# Shaping a Minibinder Against an HxlR Family Regulator

A phenylalanine, flanked by an arginine and a threonine, marks the binding site on our target, a DNA-binding HxlR family transcriptional regulator from Actinokineospora auranticolor.

Target sequence: MEEGTPDRPRYRSETDQVGAAQQLMGVLCPTRDVLGRIGDKWTVLVVTALDCDGTLRFTKLRARVGDISQKVLTQALRNLERDGLVARRVHPTVPVTVEYSLTDLGQSLAQVARVIGDWSCRHIDEIVAARAAYDTRVGDGPAGR

The binder has 92 residues and meets the target mainly through its third helix.

Starting binder sequence: SIAEKAIKELKELKEELKNVKSEKELKEKFKRMHELMMQVESNSAEITQLKEDAEGYVEVGGKGAPMKKVIKSLMKQIEEFVKLVEKELANQ

Predicted starting complex, target first:
């Protein structure tokens, strides 16, 4: 539906409409930089795994996320910790162990990740079908498989 | 290779742990163990977890536990790390 109905967003404040759009689309926008770091596939999967399973050790987290290299997971965890989304806890036991969990901020991001995940699950068949149709139309149907 | 040298030095460190008598010496061994483990590049999640546990020892020390138990735990962690790396090298 391209027609759109301008009536619905008519009375939104100019600050809400313009300010948010300008901030996100700005070249120097801090929110844009943060979205680039925290919006990737691995960030979403790590945050989701910790939301679902709670506190995990590195081996369990890698197994839960699946199909991720050690280097990529290590870097994802480091970035998430740096942004205050994941807590790295060192247990002073014998043996000493290290575990990962979500912070309160990380839990709020997990709710966003859940919405994204739910949308993806609901629409994956439709997306795959559209991809197949596109690959056929672009003139290389067999290669698209 | 770098991994083989690191393993050799870790085996030597395991033997040195048997004679550690002070908490200061033990903390130096935590740092050395971590440094040696970090020299080994690996895609293994288990090896990475051992490296992170070793870093944890550097951060918190063995506080709250008898030094003899901490030493035994370190020796076991070194042994496990060496086994995993040797297995990885044999499969390459």
């Amino acid at each position: 539906m391209e027609e759109g109905t301008p009536d619905r967003p008519r009375y939104r404040s100019e600050t809400d409409q313009v300010g948010a759009a300008q901030q996100l689309m700005g070249v120097l926008c801090p929110t844009r930089d943060v979205l680039g770091r925290i919006g990737d596939k691995w960030t979403v999967l790590v945050v989701t795994a910790l939301d679902c399973d709670g506190t995990l050790r590195f081996t369990k987290l890698r197994a839960r996320v699946g199909d991720i290299s050690q280097k990529v997971l290590t870097q994802a965890l480091r970035n998430l910790e740096r942004d205050g989304l994941v807590a790295r806890r060192v247990h002073p036991t014998v043996p000493v162990t290290v575990e990962y969990s979500l912070t309160d901020l990380g839990q709020s991001l997990a709710q966003v990740a859940r919405v994204i995940g739910d949308w993806s699950c609901r629409h994956i068949d439709e997306i795959v079908a559209a991809r197949a149709a596109y690959d056929t139309r672009v003139g290389d149907g067999p290669a698209g498989r | 290779s770098i991994a083989e040298k690191a393993i050799k030095e870790l085996k030597e460190l395991k033997e040195e742990l048997k004679n550690v008598k002070s908490e200061k010496e033990l903390k130096e061994k935590f740092k050395r163990m971590h440094e040696l483990m970090m020299q080994v590049e690996s895609n293994s999640a288990e090896i990475t977890q051992l490296k992170e546990d070793a870093e944890g020892y550097v951060e918190v020390g063995g506080k709250g536990a008898p030094m003899k138990k901490v030493i035994k735990s370190l020796m076991k962690q070194i042994e496990e790390f060496v086994k995993l790396v040797e297995k990885e090298l044999a499969n390459q």

All structures here are predicted, and every verdict on binding is computed from their interfaces rather than measured. Each design mutates the current lead, the best binder so far, and is compared with it. Mutations carry forward only when a design takes the lead.

## 1. D53E

Binder D53, in helix 3, forms a salt bridge with target R57 and a hydrogen bond to the backbone of target V98. For binding, D53E is predicted to be beneficial, and it becomes the current lead.

E53 keeps the bridge but loses the hydrogen bond. Elsewhere, binder N43 gains contact with target S69, while binder E46, T48 and V60 each lose an interaction. The longer side chain may reach the arginine more comfortably.

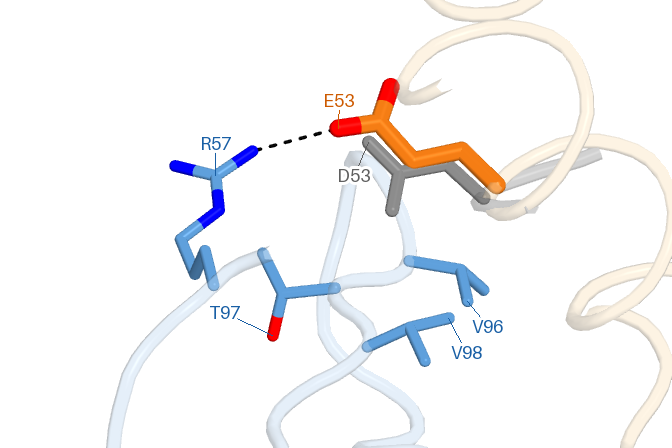
D53E near target R57 and V98, with the old side chain gray, the new one orange and target residues blue. Only one of the repeated predictions is pictured each time, with dashes for its possible hydrogen bonds; a bond that most other predictions lack is treated as absent in the text.

## 2. E53I/G56V

Binder E53 pairs with target R57, while G56, a turn further along, grazes target R88, V90 and V96. With E53I/G56V, the binder is predicted to hold on far less tightly.

No reliable binding arrangement emerges. Losing the charge pair, crowding the glycine's space, or both could be responsible.

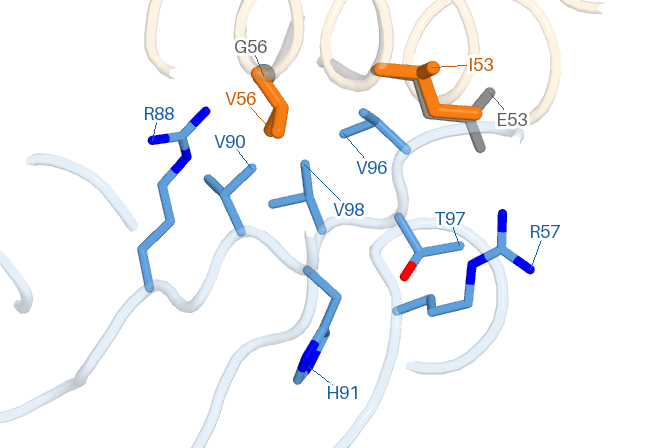
E53I/G56V laid onto the earlier design's pose, near target R57, R88, V90 and V96.

## 3. Y57W

Binder Y57, in helix 3, rests on target loop residues P95 and V96 and hydrogen-bonds to the latter's backbone. The Y57W variant is expected to bind less avidly than the current lead.

Tryptophan extends the packing to target V94 but loses the hydrogen bond. The added surface apparently does not make up for that loss.

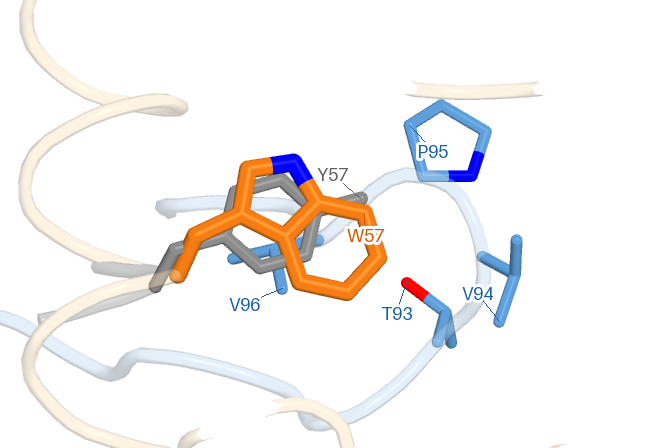
Y57W beside target V94, P95 and V96.

## 4. E46R/E53D

Binder E46, early in helix 3, only brushes target T59, and E53 bridges to target R57. In the prediction, E46R/E53D is strongly detrimental to binding.

Binder R46 finds no stable partner, while D53 retains the bridge. Undoing D53E probably costs something, and a new positive charge near the target's arginines may cost more.

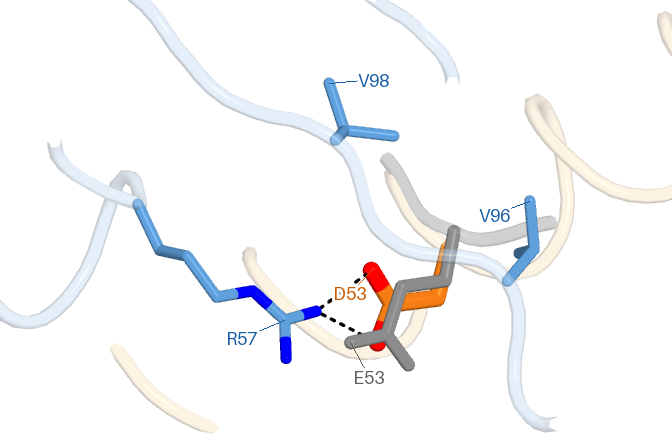
E53D with target R57, V96 and V98.

## 5. Q49N

Binder Q49, in helix 3, lies against target R57 and T59, hydrogen-bonding to the threonine's side chain and backbone. With Q49N, modelled binding is much weaker.

The binder can no longer be placed with confidence. Asparagine keeps the amide but is one carbon shorter, which suggests that reach matters here.

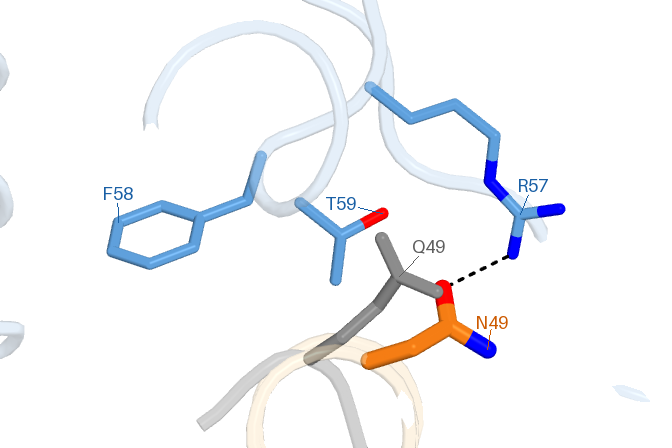
Q49N with target R57, F58 and T59.

## 6. G61A

Binder G61 sits in the loop after helix 3, without lasting target contact. The G61A variant is expected to bind far less avidly than the current lead.

Its position on the target is uncertain, and contacts do not explain why. The loop may need a backbone conformation that glycine adopts most easily.

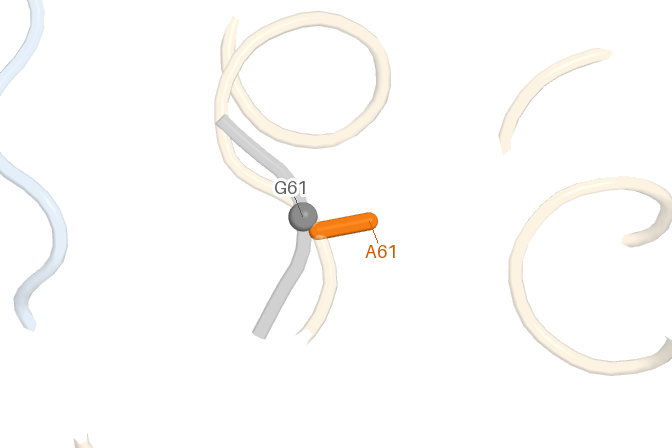
G61A, with no target residue close enough to draw.

## 7. G62V

The next binder loop residue, G62, also lacks a steady partner on the target. G62V is computed to benefit binding and joins D53E in the current lead.

V62 makes no consistent contact either, so the interface offers no direct explanation. Valine might restrict the loop to a useful shape.

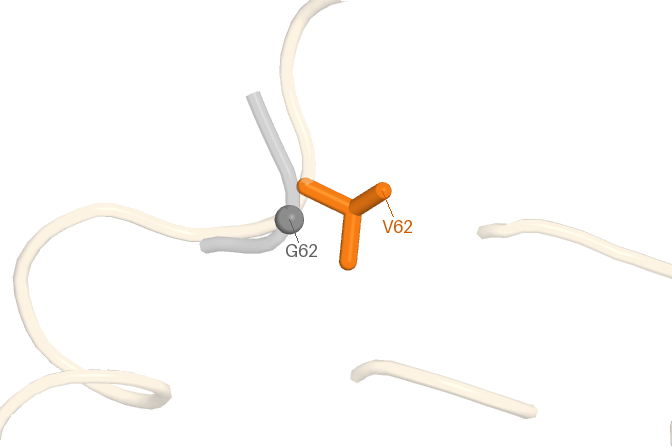
G62V, with no target residue within drawing range.

## 8. E52V

Binder E52, in helix 3, nestles against target F58, V98 and Y100 and hydrogen-bonds to the tyrosine. With E52V, the predicted grip is much looser.

V52 touches only target V98, and binder Q49 and E53 both lose contact with target R57. The short, branched side chain seems to unsettle its neighbors as well.

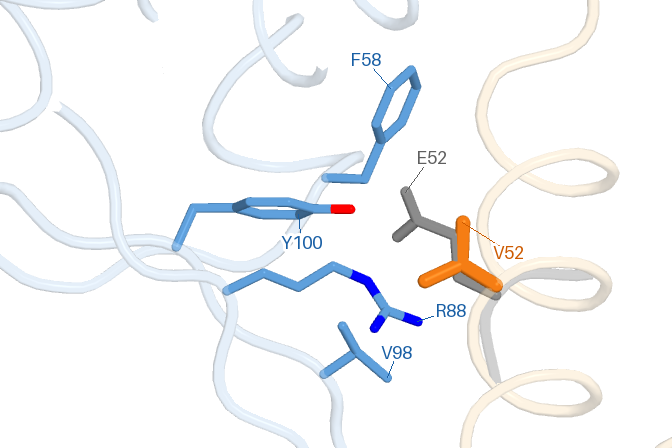
E52V among target F58, V98 and Y100.

## 9. E55D

Binder E55, in helix 3, forms a salt bridge with R88 on a target strand. The E55D variant is predicted to bind much less avidly than the current lead.

D55 scarcely reaches that arginine, and binder Y57 loses its hydrogen bond to target V96. The same charge on a shorter side chain appears insufficient.

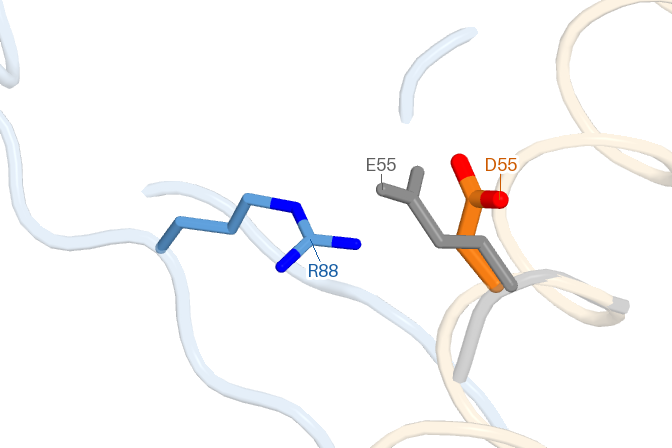
E55D beside target R88.

## 10. T48R/Q49K

In helix 3, binder T48 leans on target F58 and Q70, while Q49 contacts target R57 and hydrogen-bonds to F58 and T59. For modelled binding, T48R/Q49K is highly detrimental.

No dependable complex results. Two positive side chains near target R57 and R62 could be repelled, although their separate effects are unknown.

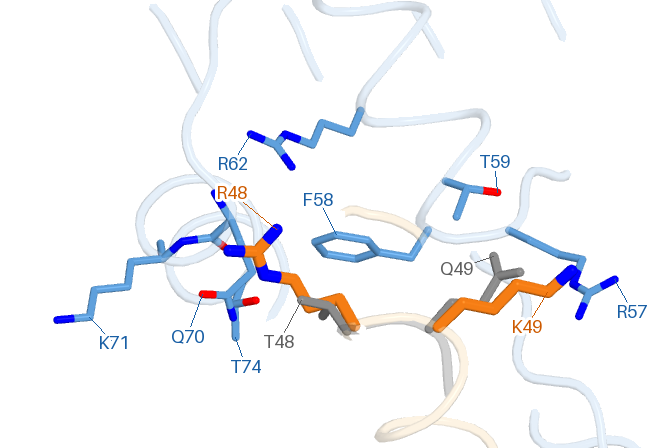
T48R/Q49K superimposed on the earlier design's pose, near target R57, F58, T59 and Q70.

## 11. E53N/Y57R

Binder E53 pairs with target R57, and binder Y57 engages target P95 and V96. With E53N/Y57R, the binder is expected to attach far less tightly.

N53 merely skims target P95 and V96. The binder's new arginine touches target V96 and hydrogen-bonds to the backbone of T93, while binder N43 and A45 lose contacts. Giving up both the salt bridge and the aromatic ring plausibly outweighs the new bond.

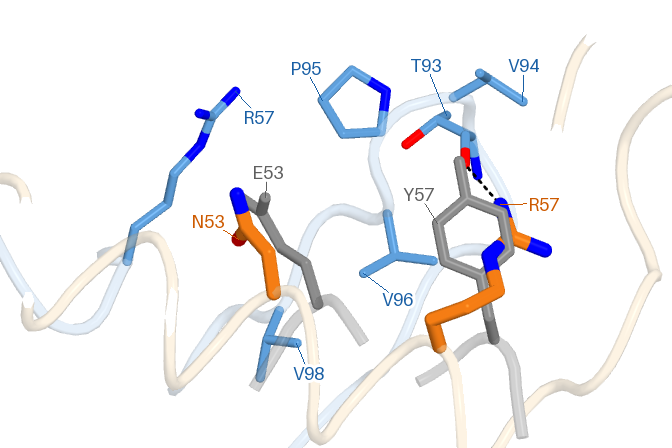
E53N/Y57R with target R57, T93, P95 and V96.

## 12. A45P/Q49K

Binder A45, early in helix 3, fits against target F58, T59 and R62, and Q49 hydrogen-bonds to the first two. The A45P/Q49K variant falls far below the current lead in predicted binding.

Its placement is unreliable. Proline may distort the helix, and lysine may suit this basic patch poorly, but neither is tested alone.

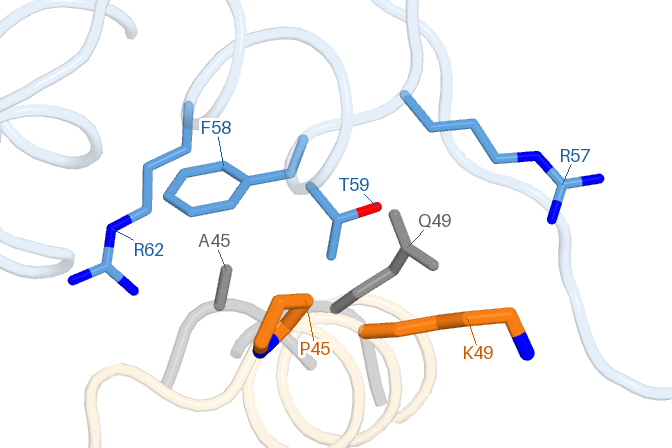
A45P/Q49K with target R57, F58, T59 and R62.

## 13. E53Q

E53Q replaces the binder acid that pairs with target R57 by an amide of similar size. The computed effect on binding is detrimental.

Q53 loses the salt bridge and only grazes target V96 and V98. Since length is preserved, charge is probably what matters.

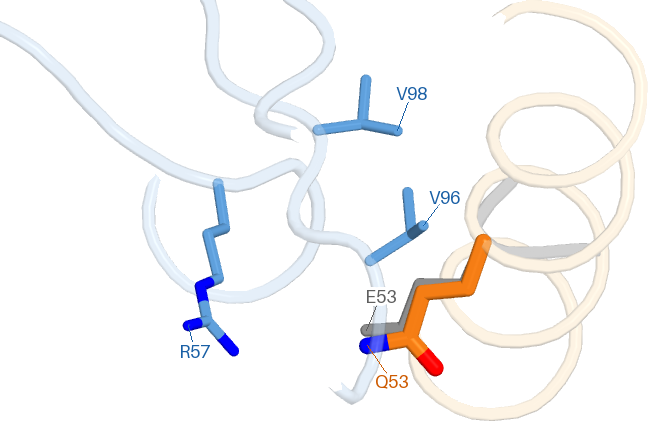
E53Q near target R57, V96 and V98.

## 14. Q49M

Binder Q49 combines packing against target R57 and T59 with hydrogen bonds to target F58 and T59. With Q49M, the binder is modelled as binding far less tightly.

Methionine preserves the packing but none of those bonds, suggesting that filling the space is not enough.

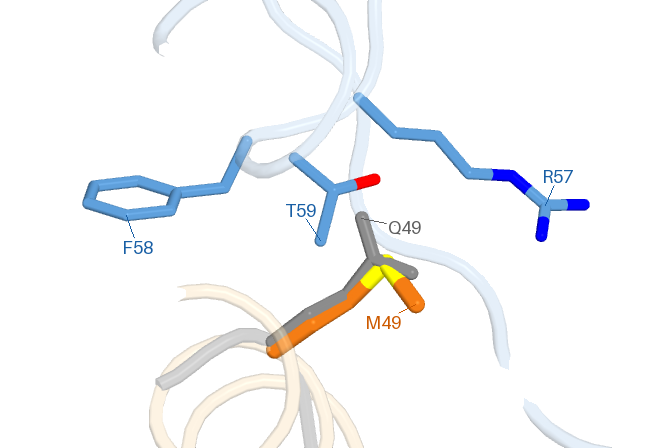
Q49M against target R57, F58 and T59.

## 15. E52A

Binder E52 contacts target F58 and V98 and hydrogen-bonds to Y100. The E52A variant is expected to bind less avidly than the current lead.

A52 reaches only target V98, while binder T48 regains a hydrogen bond to target Q70. Alanine loses the same direct contacts as valine at a smaller cost, perhaps because it suits a helix better.

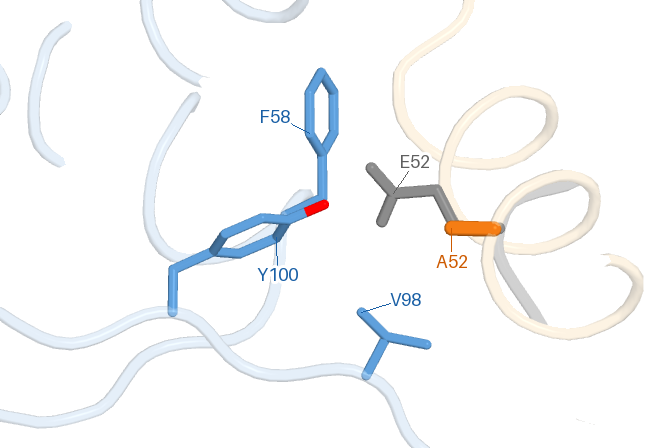
E52A with target F58, V98 and Y100.

## 16. G56M/Y57S

Binder G56 lightly meets target V90 and V96, and Y57 covers target P95 and V96. G56M/Y57S is predicted to be very harmful to binding.

No convincing bound structure appears. Methionine may crowd the target, serine removes the ring, and either could account for the result.

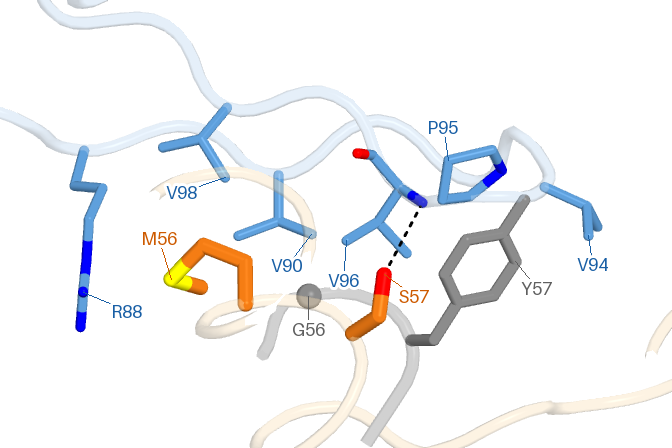
G56M/Y57S near target V90, P95 and V96.

## 17. N43D/Q49E

Binder N43, in the loop before helix 3, touches target S69 and hydrogen-bonds to R62 and the backbone of Q70. Binder Q49 engages target R57, F58 and T59. With N43D/Q49E, the binder is predicted to bind more tightly and becomes the current lead.

Both positions keep their partners and add salt bridges, D43 with target R62 and E49 with target R57. Adding complementary charge with little change in shape probably helps, though neither mutation can be credited alone.

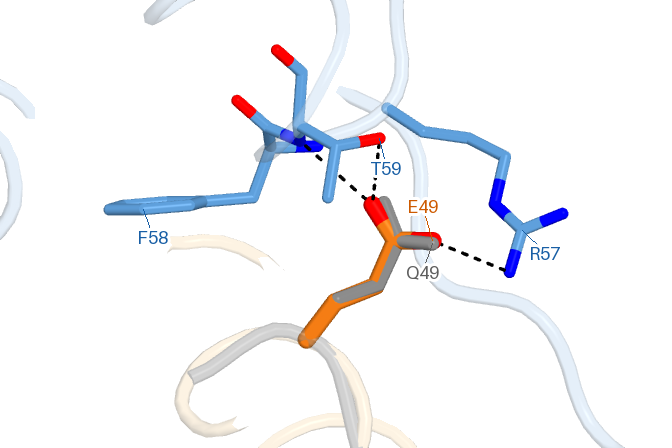
Q49E with target R57, F58 and T59.

## What this target wants

The best design overall is N43D/Q49E/D53E/G62V. Its interface is confidently modelled, and its predicted binding is far better than that of the starting binder.

Final binder sequence: SIAEKAIKELKELKEELKNVKSEKELKEKFKRMHELMMQVESDSAEITELKEEAEGYVEVGVKGAPMKKVIKSLMKQIEEFVKLVEKELANQ

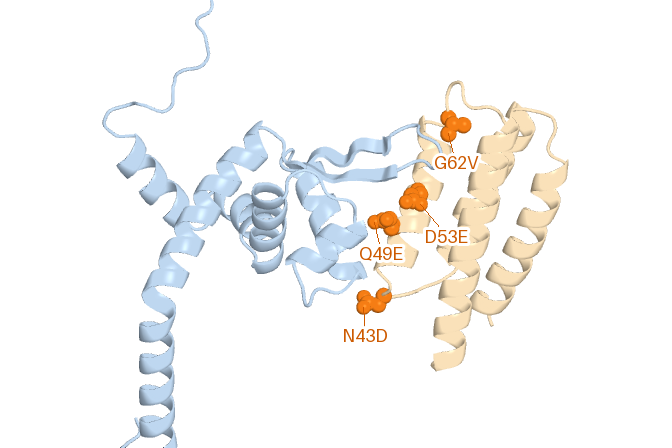
The final complex, with the target pale blue, the binder pale orange and side chains that differ from the start as orange spheres.

The predictions favor acids facing the target's arginines: binder D43 at R62, E49 and E53 at R57, and E55 and the untested E59 at R88. Reach matters too, since glutamate outperforms aspartate at binder positions 53 and 55. Binder positions 49 and 52 do best with long, polar side chains, the first hydrogen-bonding to target T59 and the F58 backbone, the second to target Y100.

Against the target's P95 and V96 loop, binder Y57 is favored, supplying both a ring and a hydrogen bond. The binder's own loop fares best with glycine at 61 and valine at 62, which touches target V94 in the final model. Keeping binder A45, T48 and G56 small is prudent, although each is changed only alongside another mutation.

The predictions argue against shortening the side chains that make polar contacts, trading hydrogen bonds for hydrophobic bulk and, on the evidence of paired mutations, adding positive charge along helix 3.